# Designing a minibinder against a DUF4303 protein

A tryptophan sits in a loop near the end of our target's chain, offering its broad ring to a binding partner. The target is a DUF4303 domain-containing protein from Streptomyces, and the site also includes another loop tryptophan, a strand edge and the face of a helix.

Here is the target: MSFDWAGLEQAVQDQLTGFVRRMRAEHPDDRLYAAALHAFHAETGSVIAWPLVGVAGERAVASAAGDRFTPGELRWSPADWPWQLDPGPAEDAWAARLEEAATADGGRRWEPVHARYLRTVVPPCPWARAPAS

And here is our starting binder, 64 residues long: MKKIKVIIEEGSIRIEKGKYVAYLIDDKSGQIFKILEFDNDDDIDEAYEAAKEIFEEAAKRLSQ

Predicted starting complex, target first:
């Protein structure tokens, strides 16, 4: 398997840092305080989905919260932030190569490729992978 | 070298290293969140590298 894991790691970093820079440029009157990678796994089955990037600005988040969220609730709820970057063509190309690697050899490569993907995007942490109980 | 704090709450971990804070959250719906906190004027590449160090250190401590 000759998958370019270093390239995938760089693509994820570029996606996040690029979106932060873009939001800084587009919203110079806001104060950015966080960025997040996030993905849904349980709702789409076992497909390896490429993560989205959220960016949080103090004004943007406060305005979006209204009276629907307690203090701090939206502040640390990345999937609900108003500024989101969906994967683009470059990320789609990476996702396609990743799925090809993961489904190779009649699906026998799924588990090791998926584990490698998670280590590349999110450092291994036993409690971070626990299913809801 | 700045101290690292690890705080575990309701399926999330908050890790601090100096002014940089990272969160790793896996909620009950199967969502995964990797959050990087920074100041508005921070060098985002530096903040990202600090987050990688934070997650690596947290994983090491929790595996012990």
């Amino acid at each position: 398997m000759s998958f370019d894991w270093a390239g995938l790691e760089q693509a994820v970093q570029d996606q996040l840092t690029g979106f932060v820079r873009r939001m800084r440029a587009e919203h110079p009157d806001d104060r950015l305080y966080a960025a997040a990678l996030h993905a849904f796994h349980a709702e789409t089955g076992s497909v390896i989905a490429w993560p989205l990037v959220g960016v949080a600005g103090e004004r943007a988040v406060a305005s979006a919260a209204g009276d629907r969220f307690t203090p701090g609730e939206l502040r640390w709820s990345p999937a609900d932030w108003p500024w989101q970057l969906d994967p683009g063509p470059a990320e789609d190309a990476w996702a396609a190569r990743l799925e090809e690697a993961a489904t190779a050899d009649g699906g026998r490569r799924w588990e090791p490729v998926h584990a490698r993907y998670l280590r590349t995007v999110v450092p291994p942490c036993p409690w971070a992978r626990a299913p809801a109980s | 070298m700045k101290k690292i704090k690890v705080i575990i709450e309701e399926g999330s971990i908050r890790i601090e290293k100096g002014k940089y804070v990272a969160y790793l959250i896996d909620d009950k719906s199967g969502q995964i969140f990797k959050i990087l906190e920074f100041d508005n004027d921070d060098d985002i590449d530096e903040a990202y590298e600090a987050a990688k160090e934070i997650f690596e250190e947290a994983a090491k401590r929790l595996s012990q």

Every structure and outcome here is a prediction, and nothing rests on a binding measurement.

At the start, the binder's fourth strand pairs with the backbone of target Ala35, Leu37 and Ala39, while its helix lies along the target's helix. The tryptophan we began with is target Trp127, and the other is Trp76. Each trial mutates the baseline, meaning the best design so far, and only an improvement is carried forward.

1. Basically, p.Asp39Tyr pushes predicted binding sharply downward. The binder's loop aspartate only grazes target Arg24 and Leu32, yet with tyrosine there is no reliable placement for the binder. Such faint contacts don't explain the loss, though the loop may need a small, polar residue to hold its shape.

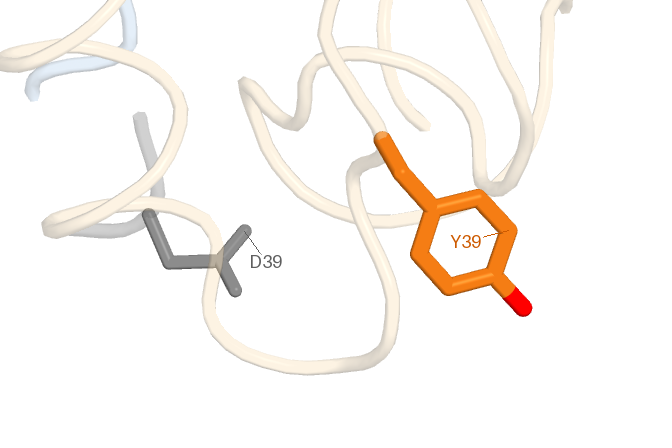
Here is p.Asp39Tyr laid onto the baseline's pose, with the old side chain gray and the new one orange; target residues, blue in close-ups, are too distant to appear. Here and below, any dashes link polar atoms that lie close in one sampled model; a bond that most other predictions lack is treated as absent in the text.

2. The p.Tyr23Gln variant is likely to bind the target more avidly than the baseline. Tyrosine, on the binder's third strand, rests against target Trp76, whereas glutamine hardly reaches it. Binder Ile35 also loses its contact with target Ala36, so the contacts offer no clear reason for the gain. Gln23 joins the baseline.

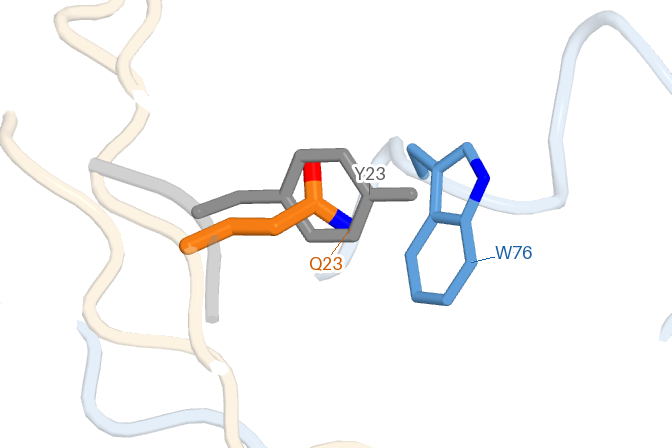
We see p.Tyr23Gln beside target Trp76.

3. If the binder undergoes p.Gln23Val/p.Ile35Val/p.Leu36Phe/p.Ile44Phe, its complex with the target is expected to form far less readily. In the baseline, binder Gln23 skims target Trp76, and binder Ile35 lies against target Trp76 and Pro78. Binder Leu36 pairs with the backbone of target Ala35, and binder Ile44 meets target Thr17, Val20 and Arg21. The variant has no dependable bound arrangement. The new rings may crowd the interface, but we can't blame any single mutation.

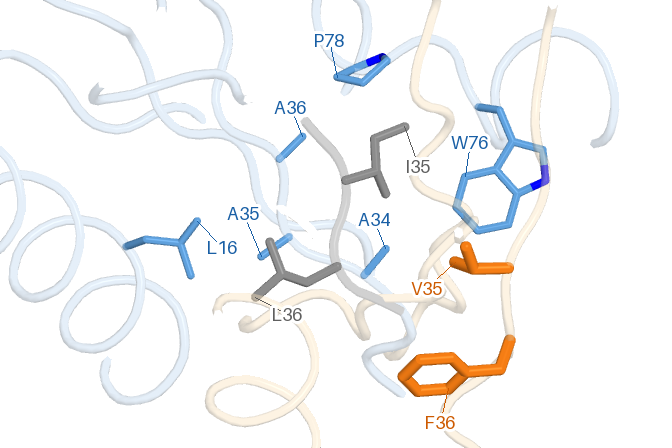
The p.Ile35Val/p.Leu36Phe mutations are laid onto the baseline's pose, near target Leu16, Ala35, Trp76 and Pro78.

4. The pair p.Ile25Trp/p.Gln31Ser is a predicted loss for binding. On the binder's third strand, Ile25 brushes target Trp76 and Trp127, but the larger tryptophan finds no lasting partner. On the fourth, Gln31 leans on target Phe40, which the shorter serine scarcely reaches. Binder Ile35 regains target Ala36, but that doesn't rescue the design, and either mutation could be responsible.

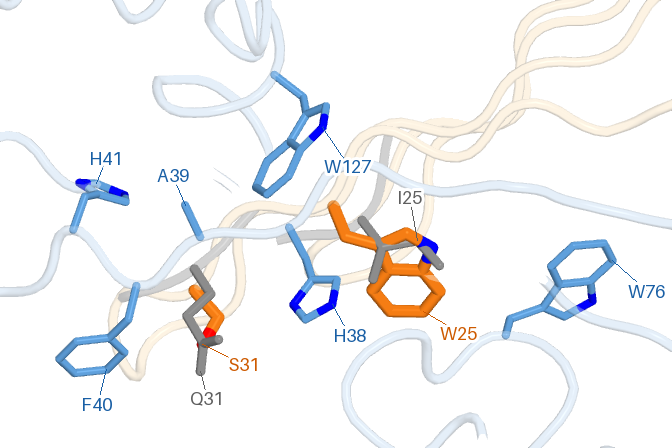
Here p.Ile25Trp/p.Gln31Ser appears with target Phe40, His41, Trp76 and Trp127.

5. Let's talk about p.Ile35Tyr. It hurts modelled binding to the target. This fourth-strand position keeps target Trp76 and Pro78 and adds Ala34 and Trp81. Binder Arg14 also reaches target Trp76, and binder Glu37 forms a salt bridge with target Arg75. However, binder Ile13 and Leu24 both let go of target Trp127, which suggests that covering this ring matters more than the additions.

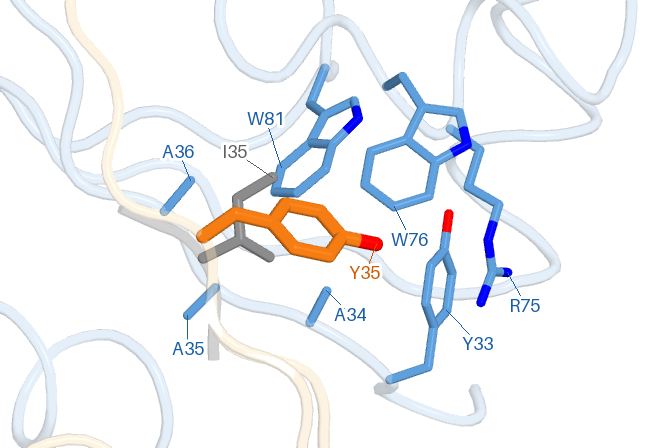
This is p.Ile35Tyr among target Ala34, Arg75, Trp76 and Trp81.

6. Now p.Gln31Asn: essentially no change in predicted binding. Shortening the binder's amide side chain by a carbon exchanges packing against target Phe40 for packing and a hydrogen bond with target His38. That looks like an even trade, and the baseline keeps glutamine.

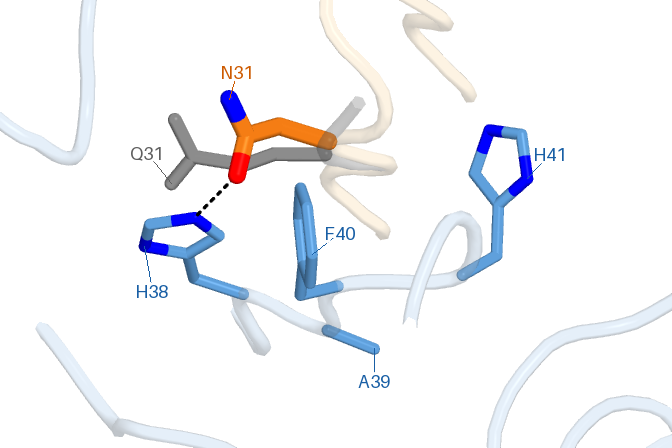
We see p.Gln31Asn alongside target His38, Ala39, Phe40 and His41.

7. Basically, p.Glu37Leu pushes computed binding downward. Both side chains lie against target Trp76 from the binder's fourth strand, so the greasier leucine brings no new partner. Meanwhile, binder Leu24 loses target Trp127, a plausible source of the cost.

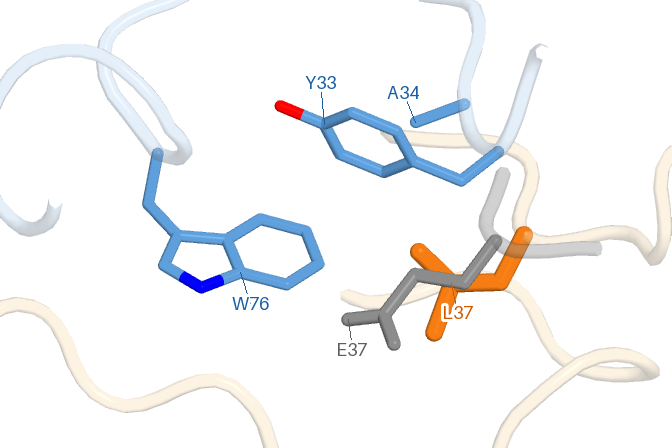
Here is p.Glu37Leu with target Tyr33, Ala34 and Trp76.

8. The p.Ile13Met/p.Tyr48Gln variant is likely to bind far less avidly than the baseline. Ile13, on the binder's second strand, covers target Pro126 and Trp127. Tyr48, on its helix, spreads across target Gln13, Leu16 and Thr17. With both replaced, the binder can't be positioned with confidence. Flexible side chains may fit these surfaces poorly, although we can't separate their effects.

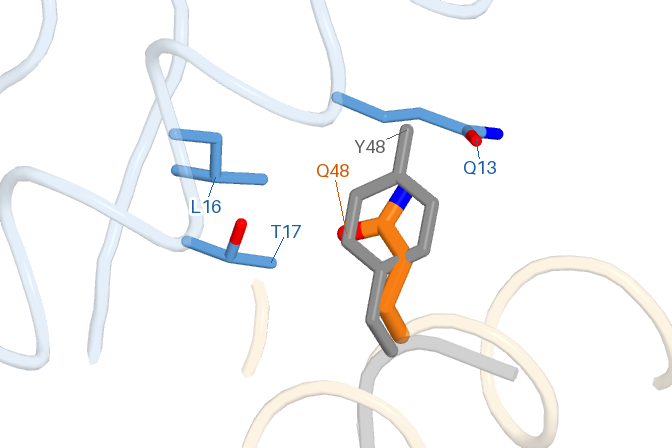
This view shows p.Tyr48Gln with target Gln13, Leu16 and Thr17.

9. If the binder undergoes p.Asp45Gln, the complex is predicted to form about as readily. This helix position gives up a salt bridge with target Arg21 for a hydrogen bond to target Gln13, and binder Lys34 gains a bond to the backbone of target Val121. The charge therefore seems replaceable, but with no gain, Asp45 stays.

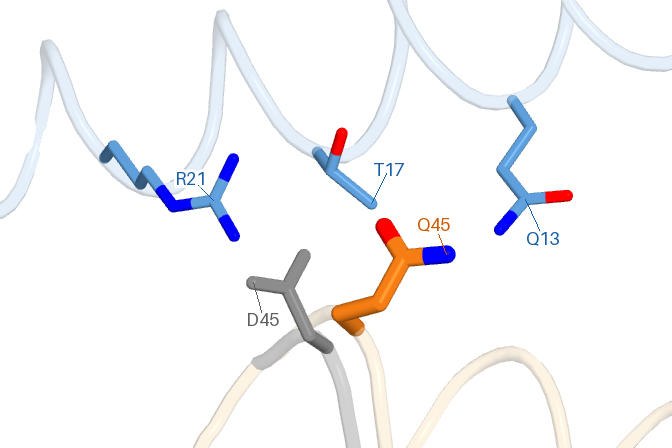
Target Gln13, Thr17 and Arg21 are drawn around p.Asp45Gln.

10. The mutation p.Gly11Asn is a predicted gain for binding. The binder's loop glycine only brushes target Trp127, and asparagine makes no persistent contact with the target. Elsewhere, binder Lys34 picks up the hydrogen bond to target Val121, but that also happens in trial 9 without benefit. The effect may instead come through the loop's shape. Asn11 enters the baseline.

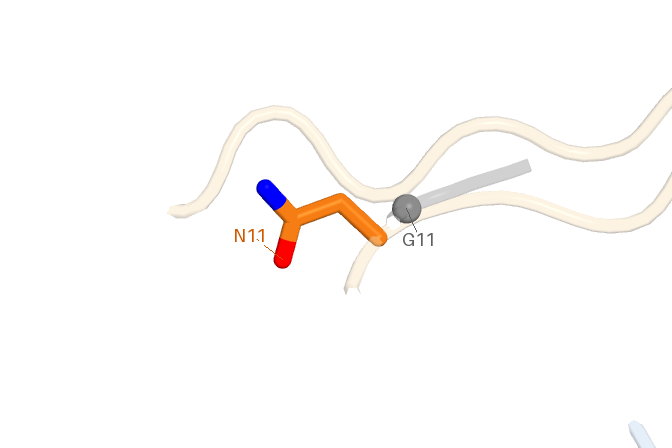
Here is p.Gly11Asn, with no target residue near enough to draw.

11. Let's talk about p.Lys17Arg. It leaves expected binding about where it is. Neither side chain engages the target from this spot on the binder's second strand, and the positive charge is preserved. We keep lysine.

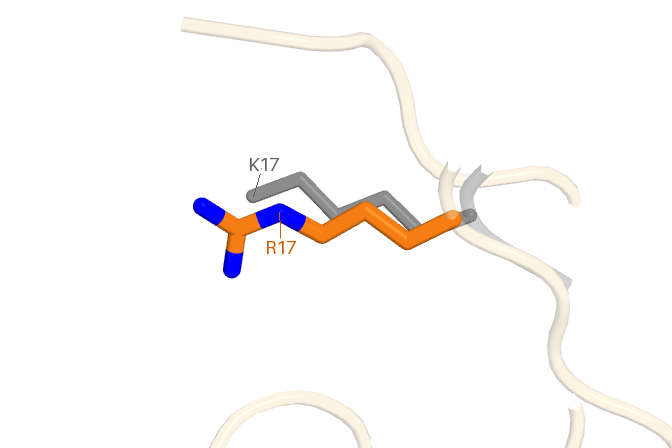
We see p.Lys17Arg, with no target residue in range.

12. Next, p.Glu37Thr/p.Asp42Tyr: a much worse binder, by prediction. Threonine still meets target Trp76. In the binder's loop, however, the backbones at positions 42 and 40 both lose their hydrogen bonds to target Arg24, and binder Lys34 comes away from target Pro123. A disturbed loop is a tempting explanation, but replacing Glu37 alone is costly in trial 7, so both mutations may contribute.

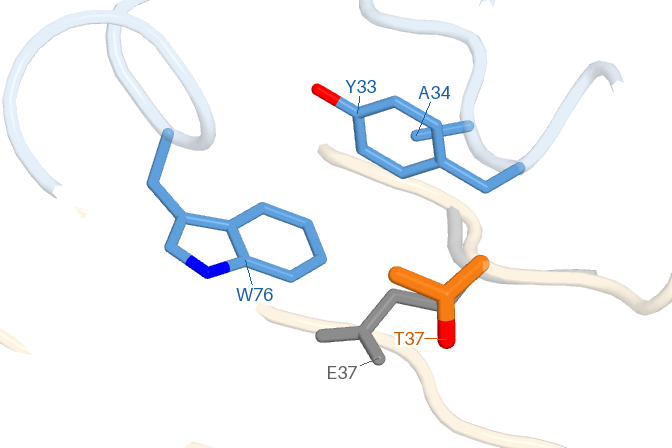
This view shows p.Glu37Thr near target Tyr33, Ala34 and Trp76.

13. Basically, p.Ile8Val pushes modelled binding downward. Isoleucine reaches from the binder's first strand to target Trp127, and valine, a carbon shorter, fails to hold that contact. This is particularly direct evidence that nonpolar packing around the tryptophan matters.

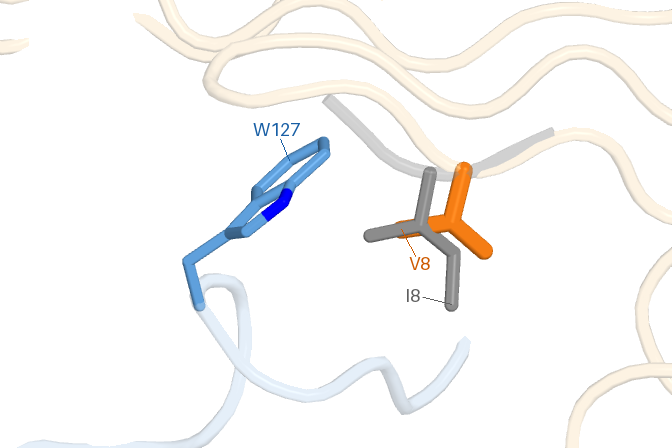
Here is p.Ile8Val beside target Trp127.

14. The p.Leu24Phe/p.Ile25Ser/p.Phe38Trp/p.Asp39Arg variant is likely to bind much less avidly than the baseline. On the binder's third strand, position 24 keeps target Trp127 but loses Cys125, and position 25 gives up its glancing contact with target Trp76. In the binder's loop, Trp38 retains backbone pairing with target Tyr33 but loses target Leu32, while position 39 stays peripheral. The binder also loses a backbone bond to target His41 and packing against target Ala79 and Pro123. The damage is widespread, and no mutation can be singled out.

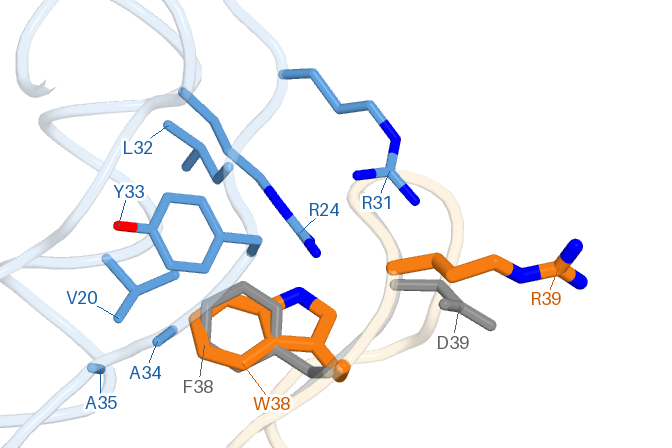
We see p.Phe38Trp/p.Asp39Arg among target Val20, Arg24, Arg31, Leu32 and Tyr33.

15. If the binder, now carrying Asn11, undergoes p.Gln31Asn, the complex is expected to form about as readily. As in trial 6, the side chain leaves target Phe40 to touch and hydrogen-bond with target His38. The baseline is unchanged.

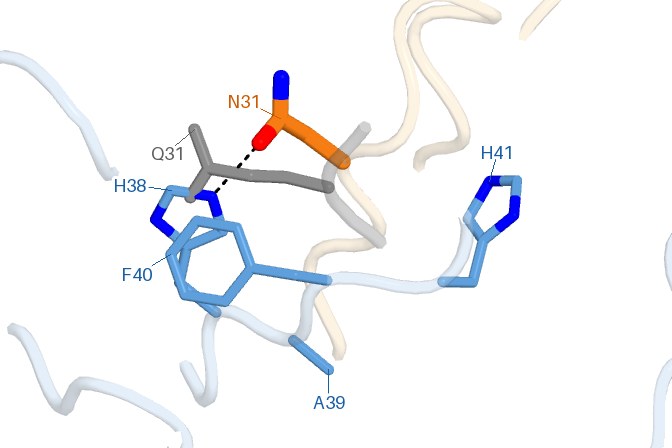
Target His38, Ala39, Phe40 and His41 accompany p.Gln31Asn.

16. The combination p.Lys17Arg/p.Asp26Lys/p.Gln31Asn/p.Ala47Val is a computed gain for binding. On the binder's third strand, Asp26 hardly meets target His41, whereas the longer lysine lies against target Trp127 and hydrogen-bonds to its backbone. Binder Asn31 leaves target Phe40 for His38 and bonds to the backbone of target His41. Binder positions 17 and 47 stay off the interface. In exchange, binder Gly30 and Ile32 lose target His41, and binder Lys34 loses target Pro123. Since Arg17 and Asn31 are each neutral alone, Lys26 or the helix's Val47 may be responsible, though neither is isolated. All four are carried forward.

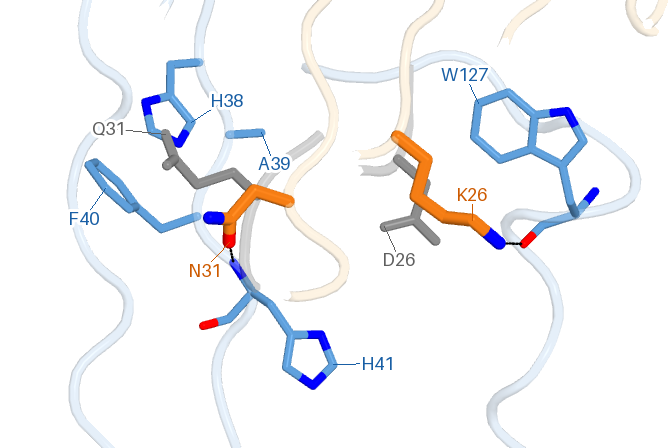
Here p.Asp26Lys/p.Gln31Asn appears with target His38, Phe40, His41 and Trp127.

17. Let's talk about p.Phe33Ser/p.Ile44Trp. It makes little difference to predicted binding. On the binder's fourth strand, Phe33 covers target His38, Pro78 and Ala79; serine keeps the proline and hydrogen-bonds to the histidine. On the binder's helix, tryptophan keeps target Thr17 and Val20, trades Arg21 for Leu16 and Ala35, and hydrogen-bonds to Thr17. Elsewhere the binder gains target Phe40 but sheds contacts with target Val20, Cys125 and the Trp127 backbone. Gains and losses may cancel, and neither mutation is kept.

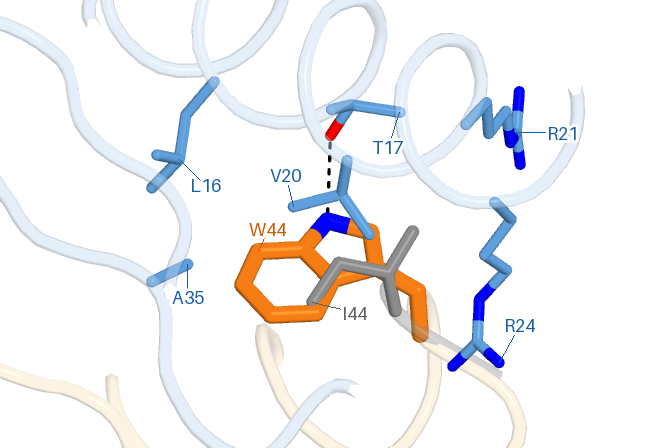
This view shows p.Ile44Trp with target Leu16, Thr17, Val20, Arg21 and Ala35.

18. Now p.Val21Lys/p.Ala51Ile: a better binder, as modelled. Neither position, on the binder's third strand and helix respectively, holds a target contact before or after. Yet target Leu16 now meets binder Leu36 and Ile44 in place of Tyr48. Perhaps the helix settles differently against the binder's own sheet, but we can't say which mutation matters. Both join the baseline.

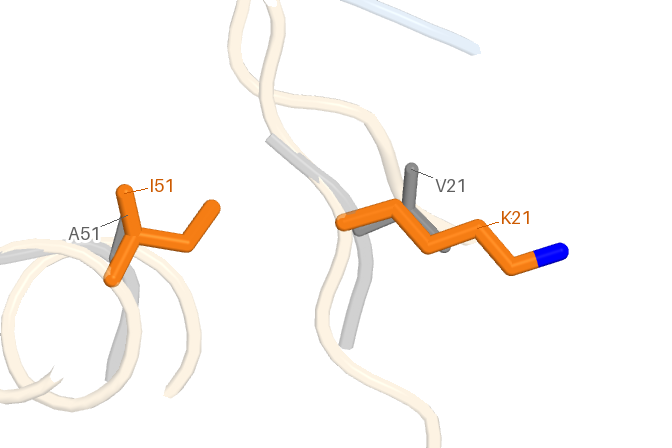
We see p.Val21Lys/p.Ala51Ile, with no target residue close enough to show.

That gives us the best design, p.Gly11Asn/p.Lys17Arg/p.Val21Lys/p.Tyr23Gln/p.Asp26Lys/p.Gln31Asn/p.Ala47Val/p.Ala51Ile. It is predicted to bind far better than the start, with a confidently modelled interface.

Here is its sequence: MKKIKVIIEENSIRIERGKYKAQLIKDKSGNIFKILEFDNDDDIDEVYEAIKEIFEEAAKRLSQ

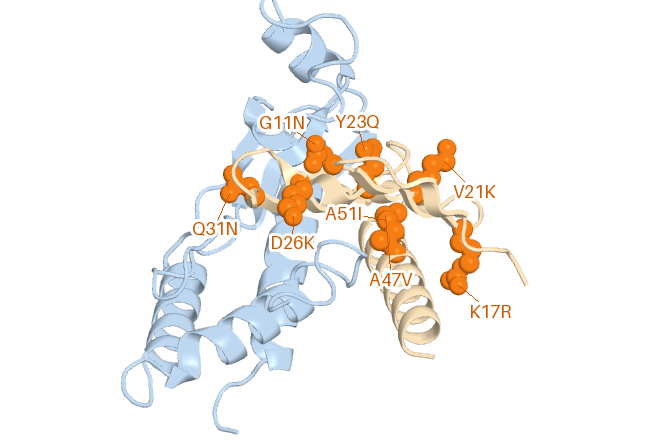
The whole final complex shows the target in pale blue and the binder in pale orange, with side chains that differ from the start as orange spheres.

So what does this target want? The predictions favor a binder that extends its sheet, with the backbones of binder Ile32, Lys34, Leu36 and Phe38 pairing with target Ala39, Leu37, Ala35 and Tyr33. Around target Cys125 and Trp127, they favor nonpolar side chains with enough reach, as in binder Ile8, Ile13 and Leu24, with the long Lys26 alongside. Beside target Trp76, they prefer binder Gln23 and Ile35 to tyrosines, and Glu37 to leucine.

Along the target's helix, the favored design packs with its own Phe38, Ile44 and Tyr48, while binder Asp45 and Lys52 form salt bridges with target Arg21 and Glu9. Glutamine serves about as well at binder position 45, and either amide suits position 31.

The predictions argue against shortening binder Ile8, pulling away from target Trp127, or placing tyrosine at binder position 39, and they suggest caution with bulky replacements throughout that loop. They also favor some mutations that make no steady target contact, so look at how the binder supports its interface as well as at what it touches.